The target is a PIN domain-containing protein from Ignavibacteria: MGYLLDSNIIIYASKVENEYVREFIKLNSPFVSFVSVIEVMGFNFPKIEEKEFLEDFFQSAIIHLITNETIKKAVLLKQNKKIALGDSIIAATAIENNLTLVTHNTKDFNWIENLSILDPIKEQ

The starting binder is an antibody Fv: VH: EVKLEESGGGLVQAGGSMKLSCVASGFTFSDYLMNWVRQSPEKGLEWVAEIFSKRYNYATHYAESVKGRFSISRDDSRSTVYLQMNNLRAEDTGIYYCTRPEGFFRDRDVYWGQGTSVTVSS VL: DIVLTQSPASLAVSPGQRATISCRPSESSRYGRIISINWFQQKPGQPPKLLIYATSRLASGVPARFTGSGSGTDFSLNIHPMEEDDIAMYFCQQSSLYPYTFGGGTKLEIK

Folding the sequences together gives this model.
């Protein structure tokens, strides 16, 4: 079973307190979208250690690039419901590649048919 | 300061059983996954087993060479990880290290105990 | 399993010179993960000590004369300048994919 990470999950993985997210990544070897590279690395990080982690993470991740099918699916999602551009591309990427989308914001995506969703952040 | 101390090794006959322990200190043990790695002159370093934190229901992974014979477990209240080794074979002979794998940031080191020796006689 | 082929098995280097150790994984990626290499140093009677993680990042307290590099299926550890304190066994490791695997080791000696 294959997984695609939402951008927020990747950010969570870079925080010292969130070892459980890094364990999820180690357990499942997830894919990422090019959108996440931009969204995550586009911020100005105050802690060099977080930036270095994220650089290493993306260097070690297979990154799905946009295709004509990604565009087509993302357009359909945006026509169907109000959804942010990045989210539409990430969801389209997951559907196109038959991947389970890993996200904590399940409400943003759970309306999408043919999209499997997993929330790796379990209540404690 | 992170500290890992293995115990329980020794001499055992082929087909026998042995349980190793590793007591951890210097970090919040319950938040981290833990590994066993062994070393022999012939095979070098071999990863043996891994156990995840409680958040992942203590999920386990094993090297193919030990599946069905070895069982990794942990007791978070005692900050201790265990390796139950059954049906031991000569090729299981080696030094067994308890490790905390790669952390985050400056704690990206892999921490190793000093090892406990296991000798399986035929 | 990802096999790590380490070469040479033994290497003798004069002090002040360059030592180069190669590590070649059998695959460059699997699932969503691209292989990265850790390097360990082990002196007699001691457990291994991490030198390099994430292919090229220096572990805490490790001298800058240790350099890791590579990508795909070709990775290397360089030691320059070689010092007597560097006499040890060196192992590469991948912990990206199960099962985690180590190279066979390289014995580094003074020439």
């Amino acid at each position: 079973m294959g997984y695609l990470l939402d951008s927020n999950i990747i950010i969570y993985a870079s925080k010292v307190e969130n070892e459980y997210v890094r364990e999820f990544i180690k357990l499942n070897s997830p894919f990422v979208s090019f959108v996440s590279v931009i969204e995550v690395m586009g911020f100005n990080f105050p802690k060099i250690e977080e930036k270095e982690f994220l650089e290493d993470f993306f260097q070690s991740a297979i990154i799905h690039l946009i295709t004509n099918e990604t565009i087509k699916k993302a357009v359909l999602l945006k026509q169907n419901k109000k959804i942010a551009l990045g989210d539409s591309i990430i969801a389209a990427t997951a559907i196109e590649n038959n991947l389970t989308l890993v996200t904590h914001n399940t409400k943003d995506f759970n309306w999408i048919e043919n999209l499997s969703i997993l929330d790796p952040i379990k209540e404690q | 300061e992170v500290k890992l101390e293995e115990s329980g090794g020794g001499l055992v006959q082929a087909g026998g059983s042995m349980k190793l322990s590793c007591v951890a200190s210097g970090f919040t043990f319950s938040d981290y996954l833990m590994n066993w790695v062994r070393q022999s002159p012939e095979k070098g370093l071999e990863w043996v087993a891994e156990i995840f934190s409680k958040r992942y229901n203590y999920a386990t992974h094993y090297a193919e060479s030990v599946k069905g014979r070895f069982s990794i477990s942990r007791d978070d209240s005692r900050s201790t990880v265990y390796l139950q080794m059954n049906n031991l074979r000569a090729e299981d002979t080696g030094i067994y290290y308890c490790t905390r794998p790669e952390g985050f940031f400056r704690d990206r080191d892999v921490y190793w105990g000093q090892g406990t020796s296991v000798t399986v006689s035929s | 399993d990802i096999v790590l082929t380490q070469s040479p098995a033994s290497l003798a280097v004069s002090p002040g010179q360059r030592a180069t150790i190669s590590c070649r994984p059998s695959e460059s990626s699997r699932y969503g993960r691209i292989i990265s290499i850790n390097w360990f140093q082990q002196k007699p009677g001691q457990p291994p000590k991490l030198l390099i993680y994430a292919t090229s990042r220096l572990a805490s307290g490790v001298p800058a004369r240790f350099t890791g590099s590579g990508s795909g299926t070709d990775f290397s550890l360089n030691i320059h300048p070689m010092e007597e304190d560097d006499i040890a066994m060196y192992f590469c490791q991948q912990s990206s994919l199960y099962p985690y695997t180590f190279g066979g080791g390289t014995k580094l000696e003074i020439k």

HC and LC mark the binder's heavy and light chains, each numbered sequentially; residues without either label belong to the target. Every structure and binding outcome here is computed, not measured.

The site is largely helical. The heavy-chain loops cover Glu19, Glu23, Lys26 and a hydrophobic patch around Val16 and Phe53. The light chain's CDR-L1 pairs with the backbone of Ser29, Ser60 and Ile62, while binder arginines face the acidic Glu52, Glu55 and Asp56. Each round modifies the baseline, the best design so far.

Round 1 tries LC L97N, after which the modelled interface is plausibly far less stable. LC Leu97 only grazes Ser29, yet the variant cannot be placed reliably on the target. So slight a contact does not explain the loss.

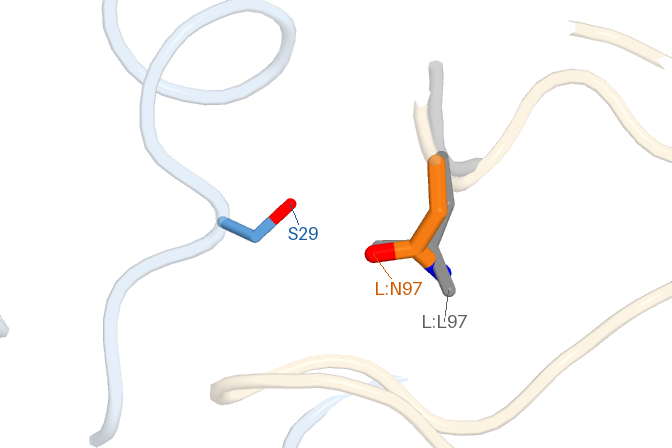
LC L97N beside Ser29, with the old side chain gray, the new one orange and target residues blue. Each close-up shows one of several predicted models, with close polar atoms joined by dashes; only those that persist from model to model count as bonds in the text.

In round 2, were the binder to take on HC F52W, predicted binding would improve. HC Phe52 rests against Glu23 and Leu27; the larger tryptophan keeps only Glu23, and the binder shifts. Hydrogen bonds to Glu23 and the Tyr20 backbone disappear, but new packing against Glu19, Arg22 and Glu52 may outweigh them. This becomes the baseline.

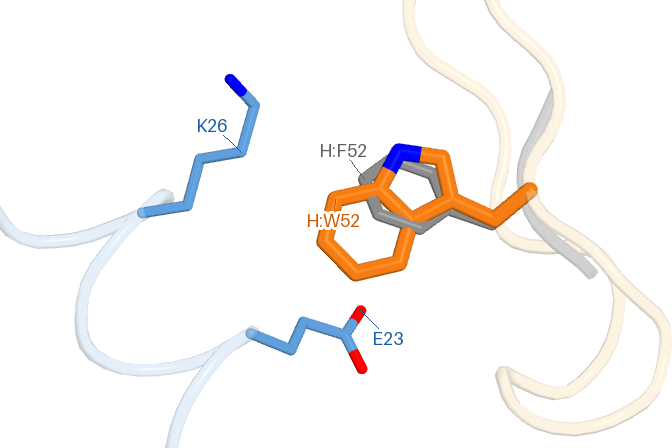
HC F52W near Glu23 and Lys26, with the old binder overlaid on the new pose.

For round 3, calculations indicate that HC W52Y + HC Y56V + LC Y31Q disfavors complex formation. Valine cannot make the hydrogen bond from HC Tyr56 to Glu19, and LC Gln31 merely brushes Ser29. HC Tyr52 reaches Leu27, but the pose moves and HC Arg106 loses its salt bridges to Glu52 and Glu55. No single substitution can be blamed.

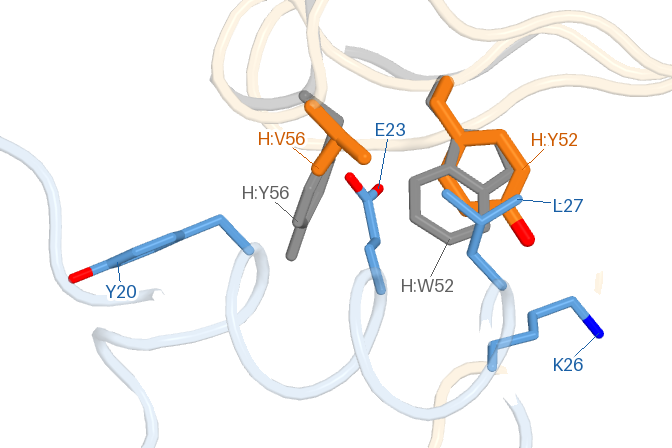
HC W52Y + HC Y56V near Tyr20, Glu23, Lys26 and Leu27, with the old binder overlaid on the new pose.

In round 4, the model says LC R30L + LC I34N + LC Y100F greatly weakens the interface, leaving no dependable pose. In the baseline, LC Ile34 lies against Ser60, Ala61 and Ile62, and LC Tyr100 hydrogen-bonds to Lys26. Losing hydrophobic surface at one or the hydroxyl at the other could contribute.

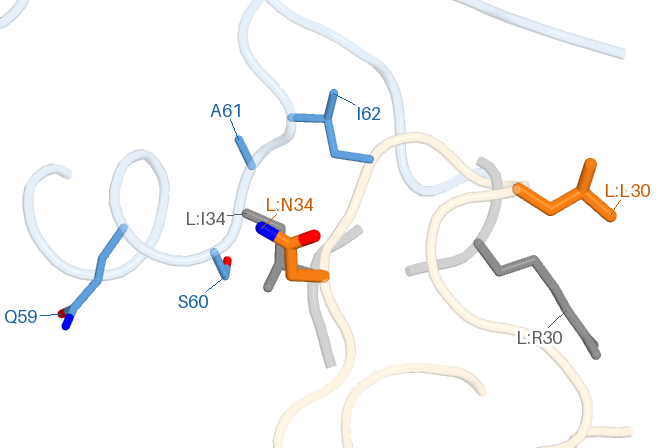
LC I34N + LC R30L with Gln59, Ser60, Ala61 and Ile62.

Round 5, HC Y56N + LC Y98D, seems to diminish predicted affinity sharply, and no clear binding arrangement emerges. Two aromatic rings go at once: HC Tyr56 against Glu19, and LC Tyr98 against Lys26 and Leu27. Short polar replacements probably cannot cover those surfaces.

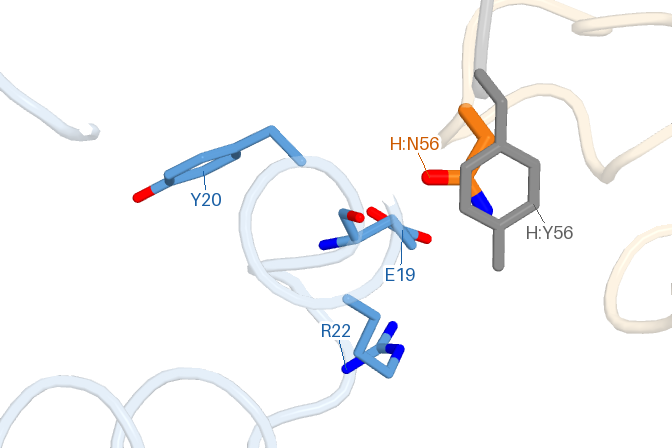
HC Y56N with Glu19, Tyr20 and Arg22.

Round 6 tests LC Y31Q alone, and the computed interface is plausibly much less stable. LC Tyr31 lies against Ser29; with glutamine, the binder's placement becomes uncertain. The ring appears useful in this baseline, though one contact hardly accounts for the drop.

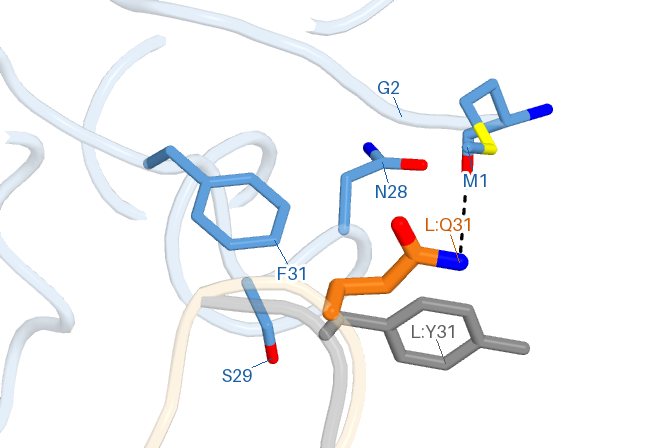
LC Y31Q with Met1, Gly2, Asn28, Ser29 and Phe31.

Round 7 introduces HC F105P, which would bring a large loss of predicted binding. HC Phe105, in CDR-H3, spans Val16, Arg22, Glu49 and Phe53, whereas proline here reaches only Glu49. HC Arg106 also loses its salt bridges. A new hydrogen bond from HC His61 to Glu23 apparently cannot compensate.

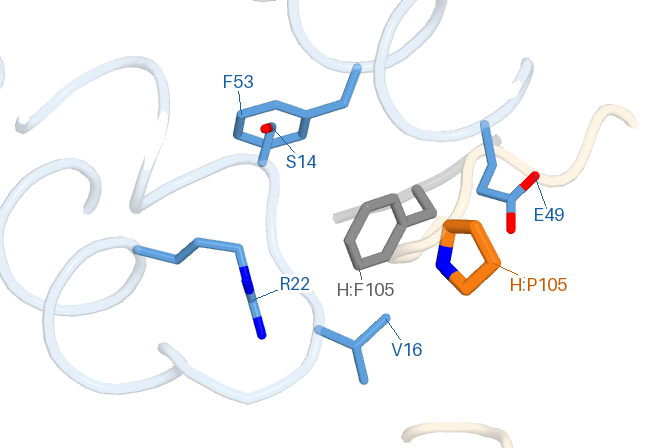
HC F105P with Ser14, Val16, Arg22, Glu49 and Phe53.

In round 8, calculations indicate that HC D31N + HC W52Y + HC G103S strongly disfavors the complex, yielding no trustworthy pose. Of the replaced residues, only HC Trp52 steadily touches the target, at Glu23. Replacing glycine might restrict CDR-H3, but the contacts leave the cause open.

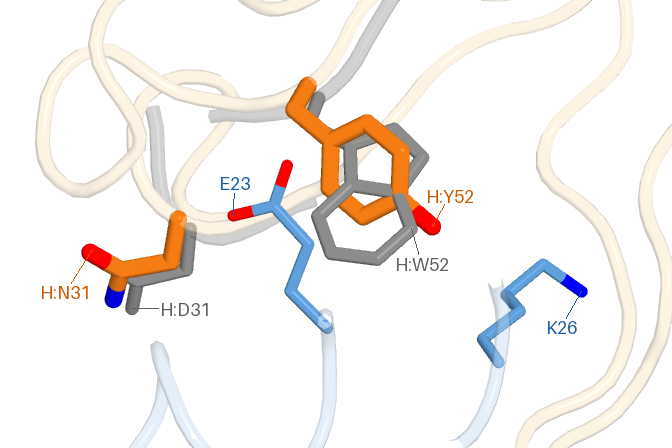
HC W52Y + HC D31N near Glu23 and Lys26, with the variant overlaid on the earlier pose.

For round 9, the model says HC F105P + LC Y31Q + LC I34K strengthens the interface. HC Pro105 now meets Ser14 and Val16, LC Gln31 rests on Ser29, and LC Lys34 preserves the backbone bond to Ser60. HC Arg55 and HC His61 gain hydrogen bonds to the Glu17 backbone and Glu23, respectively, although HC Arg106 again loses its salt bridges. Two of these substitutions fare badly alone, so their effects depend on context. All three enter the baseline.

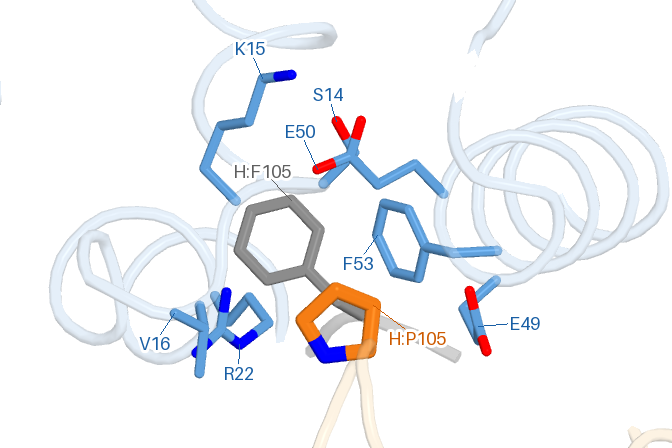
HC F105P near Ser14, Val16, Arg22 and Phe53, with the old binder overlaid on the new pose.

Round 10, HC Y56D, seems to cut modelled affinity steeply, with no settled pose. HC Tyr56 contacts Glu19 and Tyr20 and hydrogen-bonds to the Glu17 and Glu19 backbone. Aspartate removes the ring and puts negative charge near glutamates, probably causing repulsion.

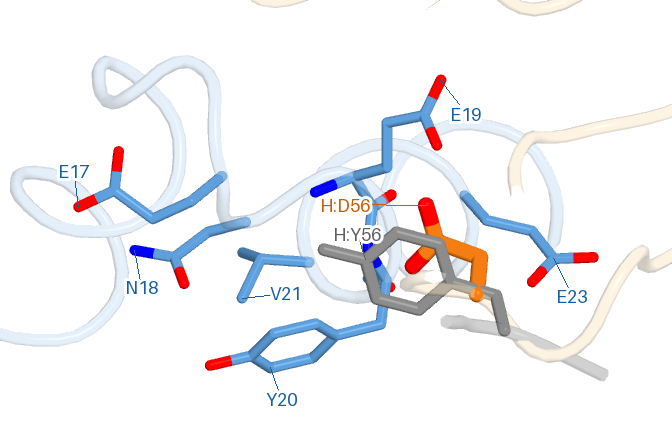
HC Y56D near Glu17, Glu19, Tyr20 and Glu23, with the variant overlaid on the earlier pose.

After round 11's HC W52Y + HC F104L, the predicted interface is plausibly far more stable. HC Tyr52 retains packing against Glu19 and Glu23 and adds a hydrogen bond to Lys26, which also gains a salt bridge from HC Glu50. HC Leu104 touches Val16, where phenylalanine met Arg22 and Phe53. Better pairing of Lys26 may explain the gain, though neither substitution is isolated. Both are carried forward.

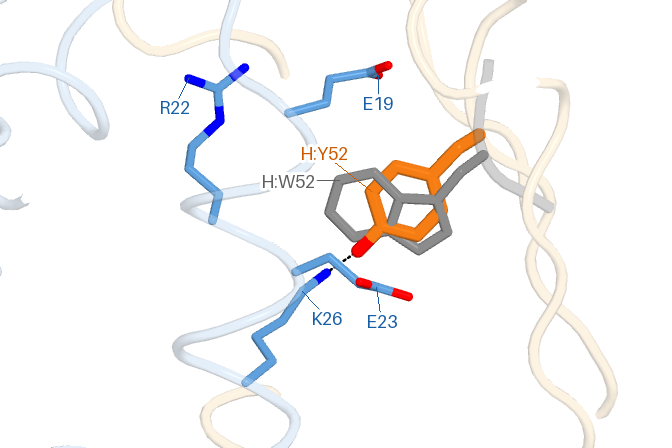
HC W52Y with Glu19, Arg22, Glu23 and Lys26.

In round 12, adopting HC Y52G + HC P105F + LC R30K would mean a large loss of computed binding. Glycine gives up the contacts of HC Tyr52, and the salt bridge from HC Glu50 vanishes. HC Phe105 touches more residues than proline does, while LC Lys30, like arginine, only skims Ser29. Broader contact in one loop evidently does not guarantee a better design.

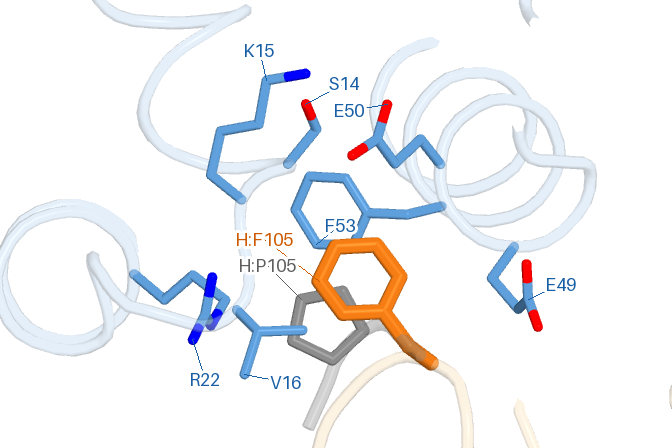
HC P105F with Ser14, Lys15, Val16, Glu49, Glu50 and Phe53.

For round 13, calculations indicate that HC Y52W + LC Y98W disfavors association. Both tryptophans keep the tyrosines' packing partners, but HC Trp52 lacks the hydrogen bond to Lys26, and LC Arg33 leaves Pro30. This fits a role for the HC Tyr52 hydroxyl without proving it.

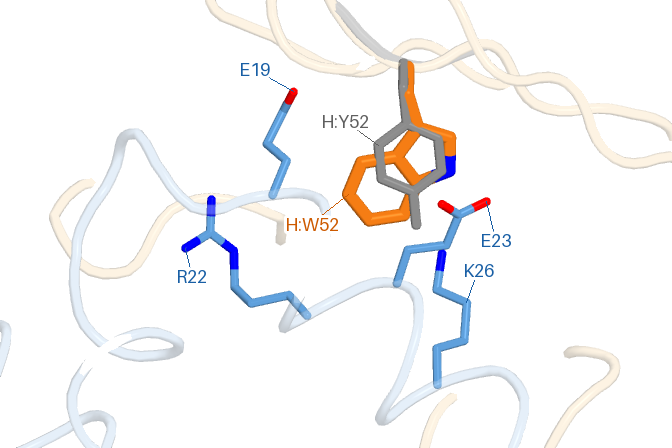
HC Y52W with Glu19, Arg22, Glu23 and Lys26.

In round 14, the model says HC R108Q + LC Y100D leaves interface strength about unchanged. Glutamine drops the salt bridge to Asp56. LC Asp100 forms one with Lys26, replacing tyrosine's hydrogen bond and packing, while HC Glu50 and HC Tyr52 lose their bonds to that lysine. The gain may offset the losses, and the baseline stays.

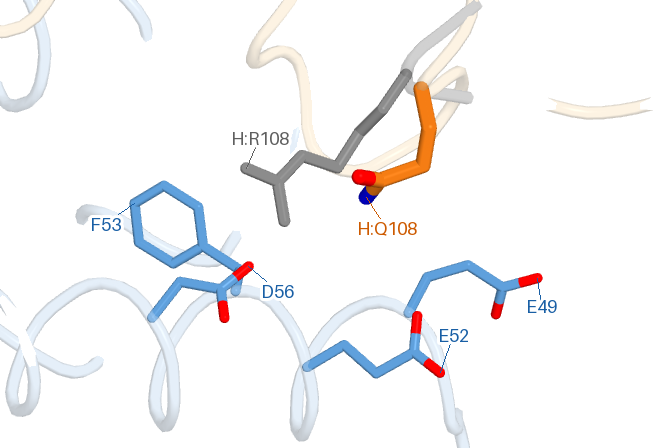
HC R108Q with Glu49, Glu52, Phe53 and Asp56.

The best design comes from round 11 and is predicted to bind far better than the start. It carries HC F52Y + HC F104L + HC F105P + LC Y31Q + LC I34K: VH: EVKLEESGGGLVQAGGSMKLSCVASGFTFSDYLMNWVRQSPEKGLEWVAEIYSKRYNYATHYAESVKGRFSISRDDSRSTVYLQMNNLRAEDTGIYYCTRPEGLPRDRDVYWGQGTSVTVSS VL: DIVLTQSPASLAVSPGQRATISCRPSESSRQGRKISINWFQQKPGQPPKLLIYATSRLASGVPARFTGSGSGTDFSLNIHPMEEDDIAMYFCQQSSLYPYTFGGGTKLEIK

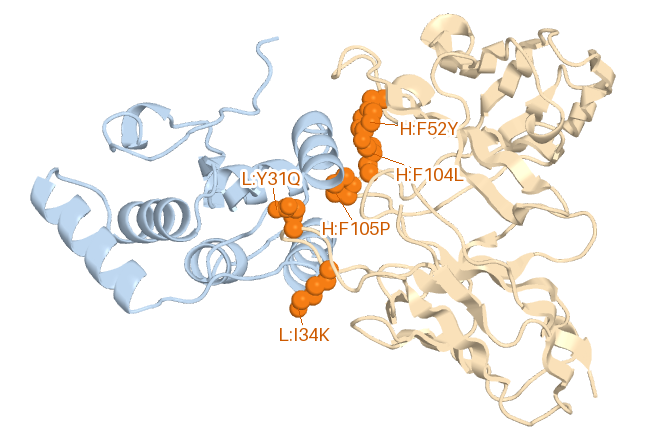
The final complex, with the target pale blue, the binder pale orange and side chains that differ from the start as orange spheres.

The predictions favor a binder that surrounds Lys26 with an acid and tyrosines: HC Glu50, HC Tyr52, LC Tyr98 and LC Tyr100. They favor HC Tyr56 against Tyr20 and Glu23, and compact nonpolar HC Leu104 and HC Pro105 over Val16 and Phe53, although proline succeeds only alongside LC Gln31 and LC Lys34. Backbone pairing through LC Gly32 and LC Lys34 holds the Ser60–Ile62 edge, while positive LC Arg57 complements Glu55 and Asp56.

The predictions argue against aspartate at HC position 56, asparagine at LC position 97 and, less directly, stripping the rings from HC position 52 or LC position 98. Another acid beside Lys26 may simply displace its existing partners.